The target is PatD, a heterocyst frequency control protein from Cyanobacteriota: MLTENQVQTVELFQKMIADLDFTDRIELHQKIRSLQKFFQDEIQSIQSDEYQVHSVLVEINKQMRLLSMDGMFLQTARQANTIETRVKQIRDRIKLLAQYCLVILGTEPD

The starting design is an 80-residue minibinder: MKSIAEELHELFEYFLKRKGLSESALEIASIFSADSLEDRLYKLYEFVIDVAYDGKYDPSDEYILDKVEKLFYRFVKENQ

Here is the predicted structure of the unmutated complex.
């Protein structure tokens, strides 16, 4: 079970995810790096005896590593189809991360 | 000095051996069928992540993840 401070930390993470803007690739990459640092500093250390919460935190860790790598590949992409592919991958991971936050906070995704 | 491709191959073999997956033809074929070195680096990273997180997370896998990330930074530096 999450403490009140841990819930607030996850809610801030959720807000950072929701505030991502896909209109500027440089800003997107910078915000992904900020999100990764916040995750490492504040979320990664969260521990829970609840099986579901622990399992979801592990999945969030996995998606954050993949998201960071997608952001780096987006910076090196030159072709339009490659850029489109990387943006789509980032969008899909952002959706998964948002869903995982809802599960941790006790709200079922639709 | 070893090339990025040689280090990628060595890291992949090290990881397979460490996880008891030596001689897994399917994983080898998938990674080395990629058209570019960049794609092979990404596929190796994705493969290591999938194996590391498919059950018990093993903190010692951080070593290989760090090494693959450093190869990618080197690739970007050498190709920018």
């Amino acid at each position: 079970m999450l403490t009140e401070n841990q819930v607030q930390t996850v809610e801030l993470f959720q807000k950072m995810i929701a505030d991502l803007d896909f209109t500027d690739r440089i800003e997107l990459h910078q915000k992904i790096r900020s999100l990764q640092k916040f995750f490492q500093d504040e979320i990664q250390s969260i521990q829970s005896d609840e099986y579901q919460v622990h399992s979801v935190l592990v999945e969030i860790n996995k998606q954050m590593r993949l998201l960071s790598m997608d952001g780096m590949f987006l910076q090196t992409a030159r072709q339009a189809n490659t850029i489109e592919t990387r943006v789509k991958q980032i969008r899909d991971r952002i959706k998964l991360l948002a869903q995982y936050c809802l599960v941790i906070l006790g709200t079922e995704p639709d | 000095m070893k090339s990025i491709a040689e280090e990628l191959h060595e890291l992949f073999e090290y990881f397979l051996k460490r996880k008891g997956l030596s001689e897994s033809a399917l994983e080898i074929a998938s990674i080395f069928s990629a058209d570019s070195l960049e794609d092979r680096l990404y596929k190796l990273y994705e493969f290591v992540i999938d194996v590391a997180y498919d059950g018990k997370y093993d903190p010692s896998d951080e070593y290989i993840l760090d090494k693959v990330e450093k190869l990618f930074y080197r690739f970007v530096k050498e190709n920018q």

The site is a largely helical face of PatD, where the nonpolar Leu66, Met69, Met72 and Phe73 lie among the positively charged Lys62, Arg65, Arg86 and Arg93. The binder meets it with helices 3 and 4. Nothing here is measured in a lab: every structure and outcome is computed. Replacements are always in the binder, and each mutant is built from and compared with the current lead, initially the starting design.

## Mutant 1

In helix 3, Tyr45 rests on target Arg65 and Met69, and Asp50 forms a salt bridge with target Lys62. If we change tyrosine 45 to methionine and aspartate 50 to tryptophan, do we lose predicted affinity?

Prediction: No, affinity stays about level, and the lead is unchanged. Met45 keeps only target Met69, and Trp50 finds no lasting partner. New contacts elsewhere, including hydrogen bonds from binder Tyr57 and Glu62 to target Asn61, may offset the lost salt bridge.

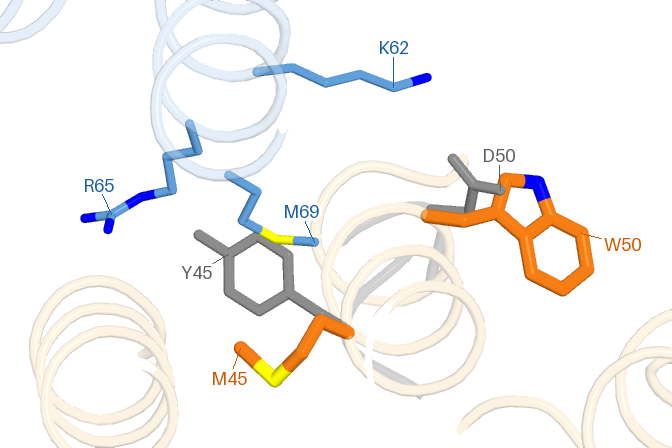
Tyrosine 45 to methionine and aspartate 50 to tryptophan, with old side chains gray, new ones orange, and target Lys62, Arg65 and Met69 blue. The close-ups each come from a single predicted structure, whose polar contacts are dashed; some don't hold up in repeat predictions, and the text doesn't count them.

## Mutant 2

Ile49 in helix 3 lies against target Lys62, Arg65 and Leu66, and Leu65 in helix 4 against target Arg65. Does changing both isoleucine 49 and leucine 65 to glutamate give a poorer predicted binder?

Prediction: Yes, far poorer, with no reliable bound arrangement. Lysine and arginine have long hydrocarbon stems beneath their charged tips, and covering these may matter more here than matching their charge.

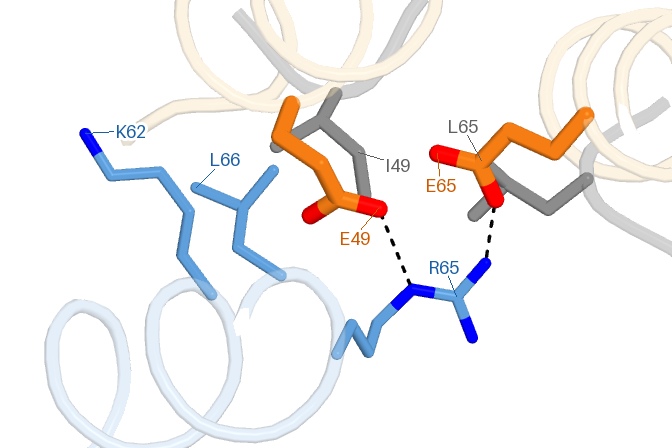
Isoleucine 49 and leucine 65 to glutamate, with target Lys62, Arg65 and Leu66.

## Mutant 3

Tyr42 in helix 3 touches target Met69 and Phe73 and hydrogen-bonds to target Asp70 and Arg93. Tyr57, in a loop, grazes target Arg65. Is tyrosine 42 to leucine with tyrosine 57 to arginine a predicted gain or loss?

Prediction: Seemingly a large gain, and this becomes the lead. Leu42 gives up the hydrogen bonds, keeps both nonpolar partners and adds target Arg86. Binder Tyr45, Glu69 and Phe75 gain packing too, so a smaller side chain may let the helices settle better. Arg57 sits near the like charge of target Arg65, which offers no obvious benefit, but neither replacement can be credited alone.

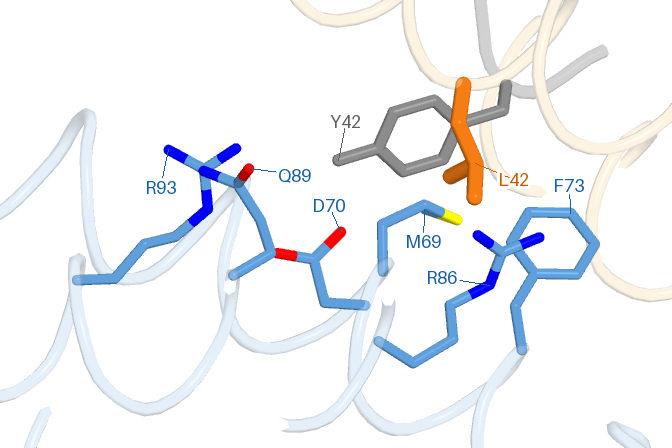
Tyrosine 42 to leucine, with target Met69, Asp70, Phe73, Arg86 and Arg93.

## Mutant 4

Ser3, in a loop, has no regular contact with PatD, while Arg57 lies near target Arg65. Do we lose predicted affinity by changing serine 3 to threonine and arginine 57 to leucine?

Prediction: Yes, it falls sharply, and the complex cannot be placed with confidence. Removing a repulsion would ordinarily help, so the contacts do not explain this.

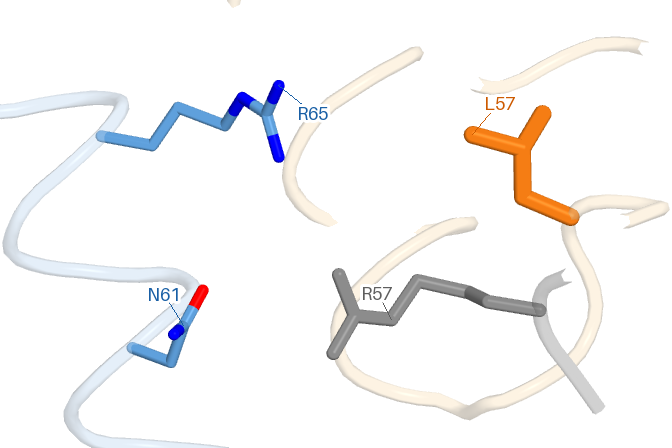
Arginine 57 to leucine, laid onto the earlier pose, with target Asn61 and Arg65.

## Mutant 5

Asp50 pairs with target Lys62. Tyr53, also in helix 3, packs against target Val58, Asn61, Lys62 and Arg65, hydrogen-bonding to Asn61 and Arg65. With aspartate 50 to glutamate and tyrosine 53 to phenylalanine, is the mutant expected to bind more poorly?

Prediction: Yes, much more poorly. Glu50 preserves the salt bridge, but Phe53 loses both hydrogen bonds and target Val58. Binder Leu42, Ile49 and Leu65 each shed a contact as well. The missing hydroxyl is a plausible cause, though the longer acid may contribute.

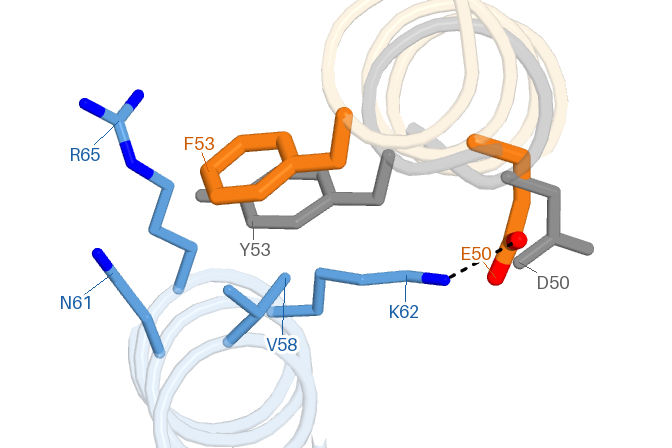
Tyrosine 53 to phenylalanine and aspartate 50 to glutamate, with target Val58, Asn61, Lys62 and Arg65.

## Mutant 6

Glu38 in helix 3 leans on target Phe73, and Glu62 in helix 4 forms a salt bridge with target Arg65. Would you expect glutamate 38 to serine with glutamate 62 to lysine to help or hurt binding?

Prediction: It appears to hurt badly, leaving no dependable pose. Serine may be too short to reach target Phe73, and lysine turns an attraction to target Arg65 into a likely repulsion. Either could be responsible.

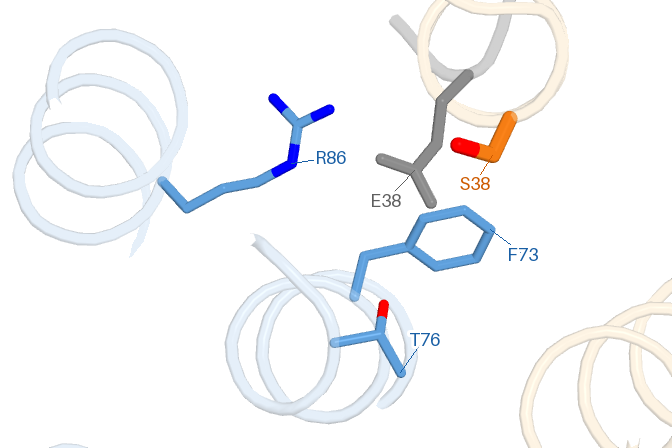
Glutamate 38 to serine, with target Phe73, Thr76 and Arg86.

## Mutant 7

Lys56 and Gln80 both sit in loops, the first making no consistent target contact and the second just brushing target Thr76. If we change lysine 56 to glycine and glutamine 80 to leucine, does predicted affinity drop?

Prediction: No, it rises, and this mutant takes the lead. Leu80 lies against target Gln75, perhaps extending the packed surface. Gly56 still makes no steady contact, but it could ease the loop's turn or help by removing positive charge, so the credit cannot be divided.

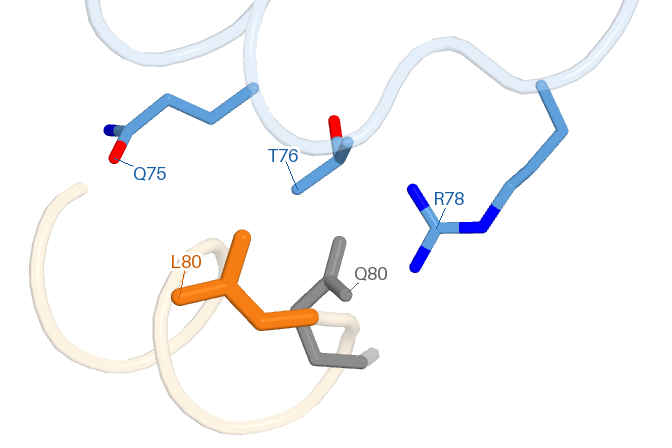
Glutamine 80 to leucine, with target Gln75, Thr76 and Arg78.

## Mutant 8

Arg57 remains close to the like charge of target Arg65. Does arginine 57 to leucine, on its own, make a poorer predicted binder?

Prediction: Yes, a poorer one. Leu57 only skims target Arg65, and binder Leu65 loses its contact with that residue. Any relief of repulsion may be outweighed by looser packing nearby.

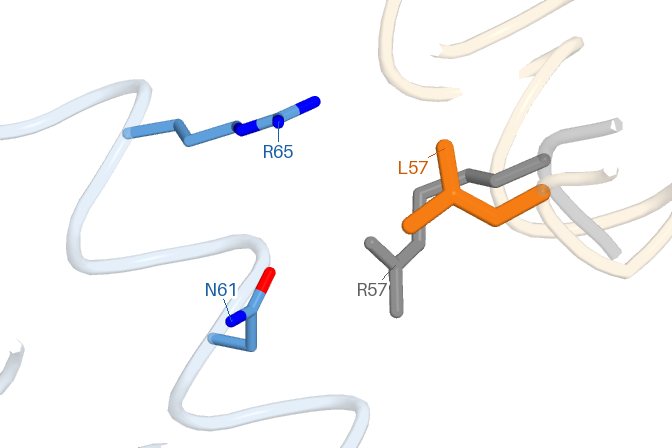
Arginine 57 to leucine, with target Asn61 and Arg65.

## Mutant 9

Leu11 in helix 1 has no stable contact with PatD, and Asp50 pairs with target Lys62. Is leucine 11 to alanine with aspartate 50 to glutamate a computed gain or loss?

Prediction: Seemingly a heavy loss, with no trustworthy placement on the target. Alanine could weaken the binder's own core. Glu50 also appears in mutant 5, which casts suspicion on it without isolating it.

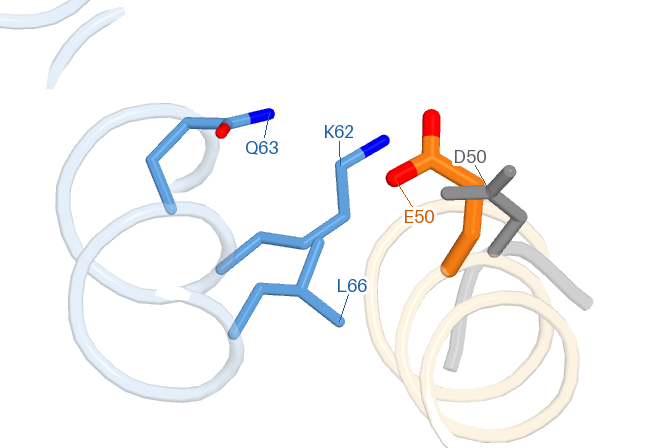
Aspartate 50 to glutamate, laid onto the earlier pose, with target Lys62, Gln63 and Leu66.

## Mutant 10

Glu69 in helix 4 forms a salt bridge with target Arg65 and rests against target Met69. If we change glutamate 69 to tyrosine, do we lose predicted affinity?

Prediction: Yes, a great deal, and the bound position becomes uncertain. Glutamate offers a charged tip to the arginine and a short hydrocarbon stem to the methionine. Tyrosine removes the charge and may crowd the space.

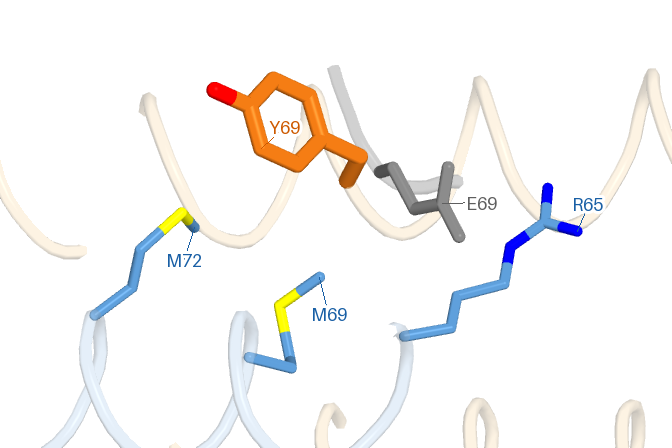
Glutamate 69 to tyrosine, laid onto the earlier pose, with target Arg65, Met69 and Met72.

## Mutant 11

The binder's Leu65 lies against target Arg65. Is the leucine 65 to methionine mutant predicted to be a poorer binder than the current lead?

Prediction: Yes, far poorer, with no convincing pose. One lost contact hardly explains so much. Since glutamate here also accompanies a loss, the position may need leucine's branched, nonpolar shape.

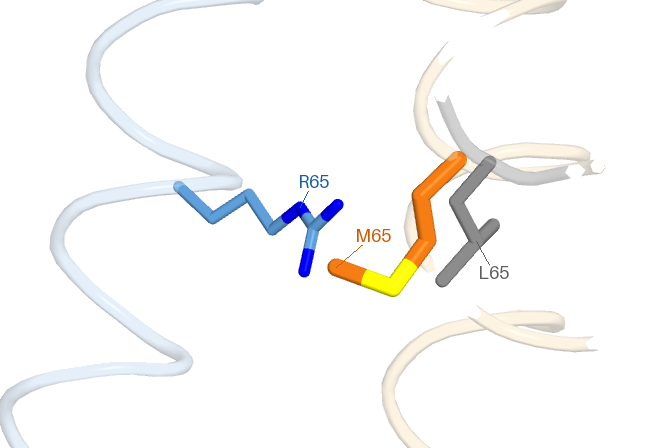
Leucine 65 to methionine, laid onto the earlier pose, with target Arg65.

## Mutant 12

Phe72 in helix 4 sits against target Met69 and Phe73. Would you expect phenylalanine 72 to leucine to be a gain or a loss for binding?

Prediction: Seemingly a gain, giving a new lead. Leu72 keeps both partners, and binder Tyr73 now reaches target Met69, although binder Glu38 loses a hydrogen bond to target Thr76. The smaller side chain probably lets its neighbor approach the nonpolar patch.

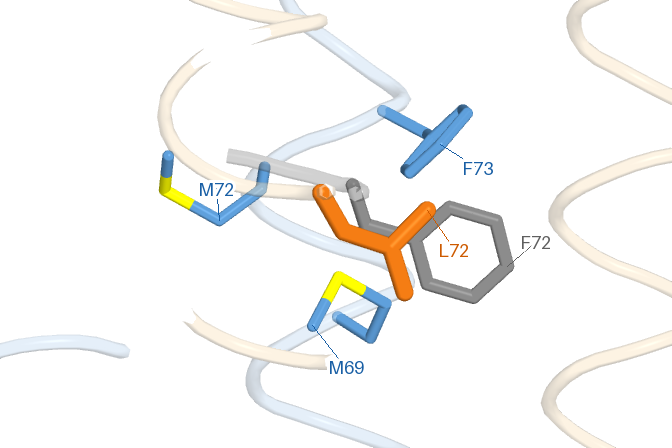
Phenylalanine 72 to leucine, with target Met69, Met72 and Phe73.

## Mutant 13

In the lead carrying Leu72, Arg57 still lies near target Arg65. Does arginine 57 to leucine cost predicted affinity here?

Prediction: No, affinity is roughly kept, and the lead stands. Leu57 lightly touches target Asn61 and Arg65, while binder Tyr73 loses target Met69. Unlike in mutant 8, binder Leu65 holds its contact, which may explain the difference. The effect of leucine at 57 seems to depend on the rest of the binder.

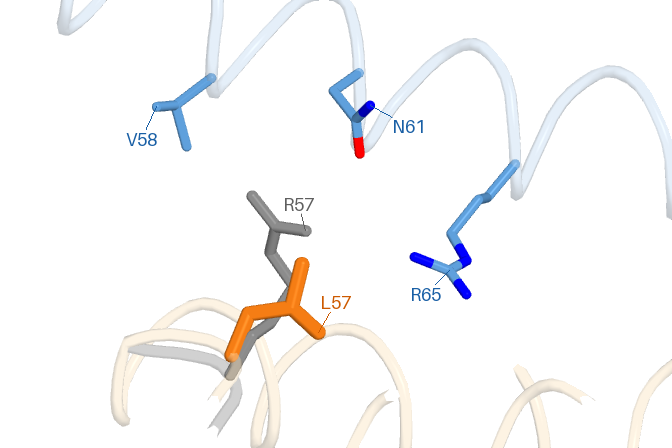
Arginine 57 to leucine, with target Val58, Asn61 and Arg65.

## Mutant 14

Glu46 in helix 3 touches target Leu66 and pairs with target Arg93, close to the like charge of target Asp70. Phe75 in helix 4 meets target Phe73. Does glutamate 46 to glutamine with phenylalanine 75 to tryptophan yield a weaker predicted binder?

Prediction: Yes, much weaker, and it docks differently. Gln46 holds no lasting contact, and Trp75 merely grazes target Arg65. The lost salt bridge or the larger ring could each unseat the binder.

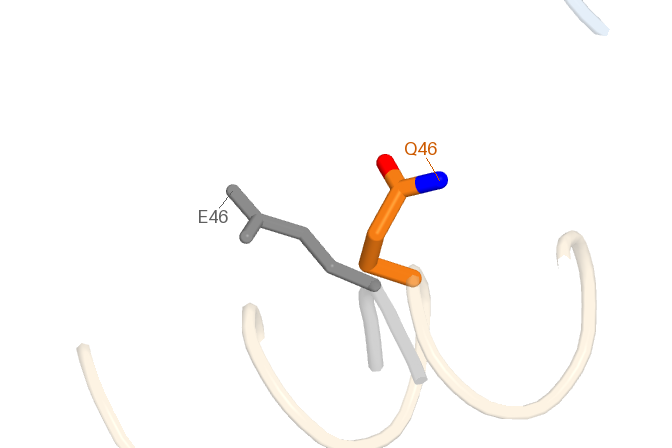
Glutamate 46 to glutamine, with the old binder laid onto the new pose and no target residue near enough to draw.

## Mutant 15

Tyr53 spans target Val58, Asn61, Lys62 and Arg65, and Glu69 contacts target Arg65 and Met69. Is tyrosine 53 to tryptophan with glutamate 69 to tyrosine a predicted gain or loss?

Prediction: Apparently a severe loss, without a credible bound pose. Tyr69 is already damaging alone in mutant 10, so this says little about Trp53, although tryptophan is bulkier and lacks tyrosine's hydroxyl.

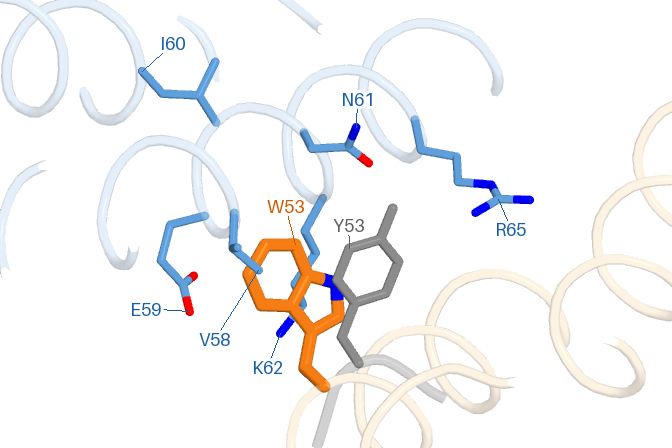
Tyrosine 53 to tryptophan, laid onto the earlier pose, with target Val58 through Lys62 and Arg65.

## Mutant 16

Ile49 covers parts of target Lys62, Arg65 and Leu66, and Phe75 meets target Phe73. If we change isoleucine 49 to valine and phenylalanine 75 to tryptophan, is affinity expected to fall?

Prediction: Yes, steeply, and the binder shifts position. Val49 has no steady partner, and Trp75 again just reaches target Arg65. The resemblance to mutant 14 points toward tryptophan, but the shorter valine may also matter.

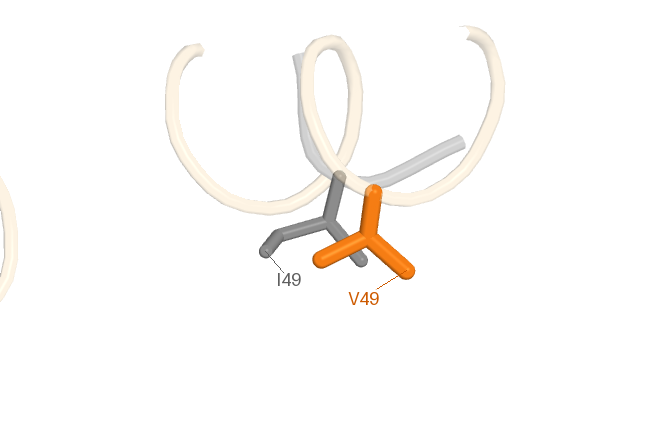
Isoleucine 49 to valine, with the old binder laid onto the new pose and no target residue near enough to draw.

## Mutant 17

Asp66 in helix 4 forms a salt bridge with target Arg65, and Leu80 rests on target Gln75. Do aspartate 66 to glycine and leucine 80 to phenylalanine make a poorer predicted binder?

Prediction: Yes, far poorer, in a different pose. Gly66 has no persistent contact, and Phe80 lands on target Lys62 and Arg65. Glycine removes a charge and tends to destabilize helices, a likely cause that cannot be separated from the larger residue at 80.

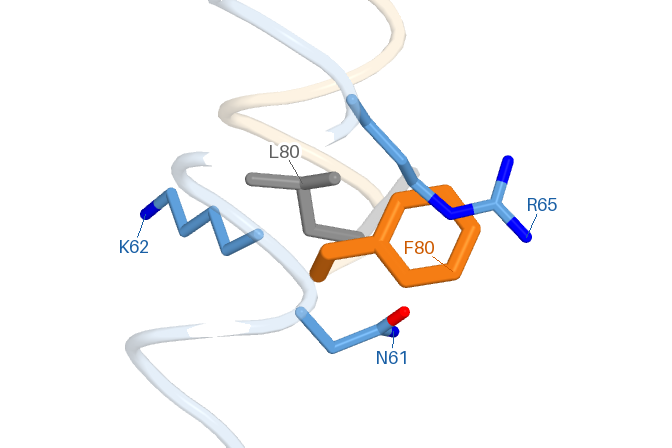
Leucine 80 to phenylalanine, with the old binder laid onto the new pose, beside target Asn61, Lys62 and Arg65.

## What PatD favors

The best design is mutant 12, which carries Leu42, Gly56, Arg57, Leu72 and Leu80. It has a confidently modelled interface and is predicted to bind far better than the start.

Its sequence is: MKSIAEELHELFEYFLKRKGLSESALEIASIFSADSLEDRLLKLYEFVIDVAYDGGRDPSDEYILDKVEKLLYRFVKENL

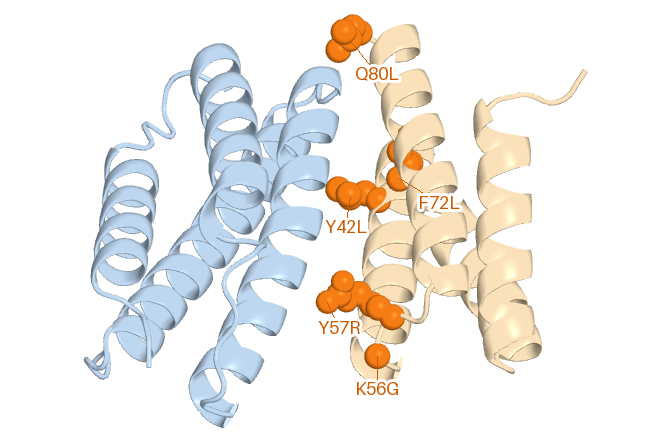
The final complex, with the target pale blue, the binder pale orange and side chains that differ from the start as orange spheres.

The predictions favor moderately sized nonpolar side chains over target Met69 and Phe73. Leucine suits binder position 72 and probably 42, supported by Tyr45, Tyr73, Phe75 and Val76, with Leu80 at the edge.

Around target Arg65, they favor both packing and opposite charge. Binder Ile49 and Leu65 supply nonpolar contact, Tyr53 a ring and hydrogen bonds, and Glu62, Asp66 and Glu69 salt bridges. Binder Asp39, Glu46 and Asp50 pair with target Arg86, Arg93 and Lys62, respectively, though the last pairing can be lost in at least one setting without predicted cost.

The clearest replacements to avoid are methionine at 65 and tyrosine at 69. Leucine at 57 brings no predicted gain. Tryptophan at 75, glutamate at 50, changes to Ile49 or Tyr53, and removal of the acids at 38, 46, 62 or 66 also look risky, though that evidence comes only from paired replacements.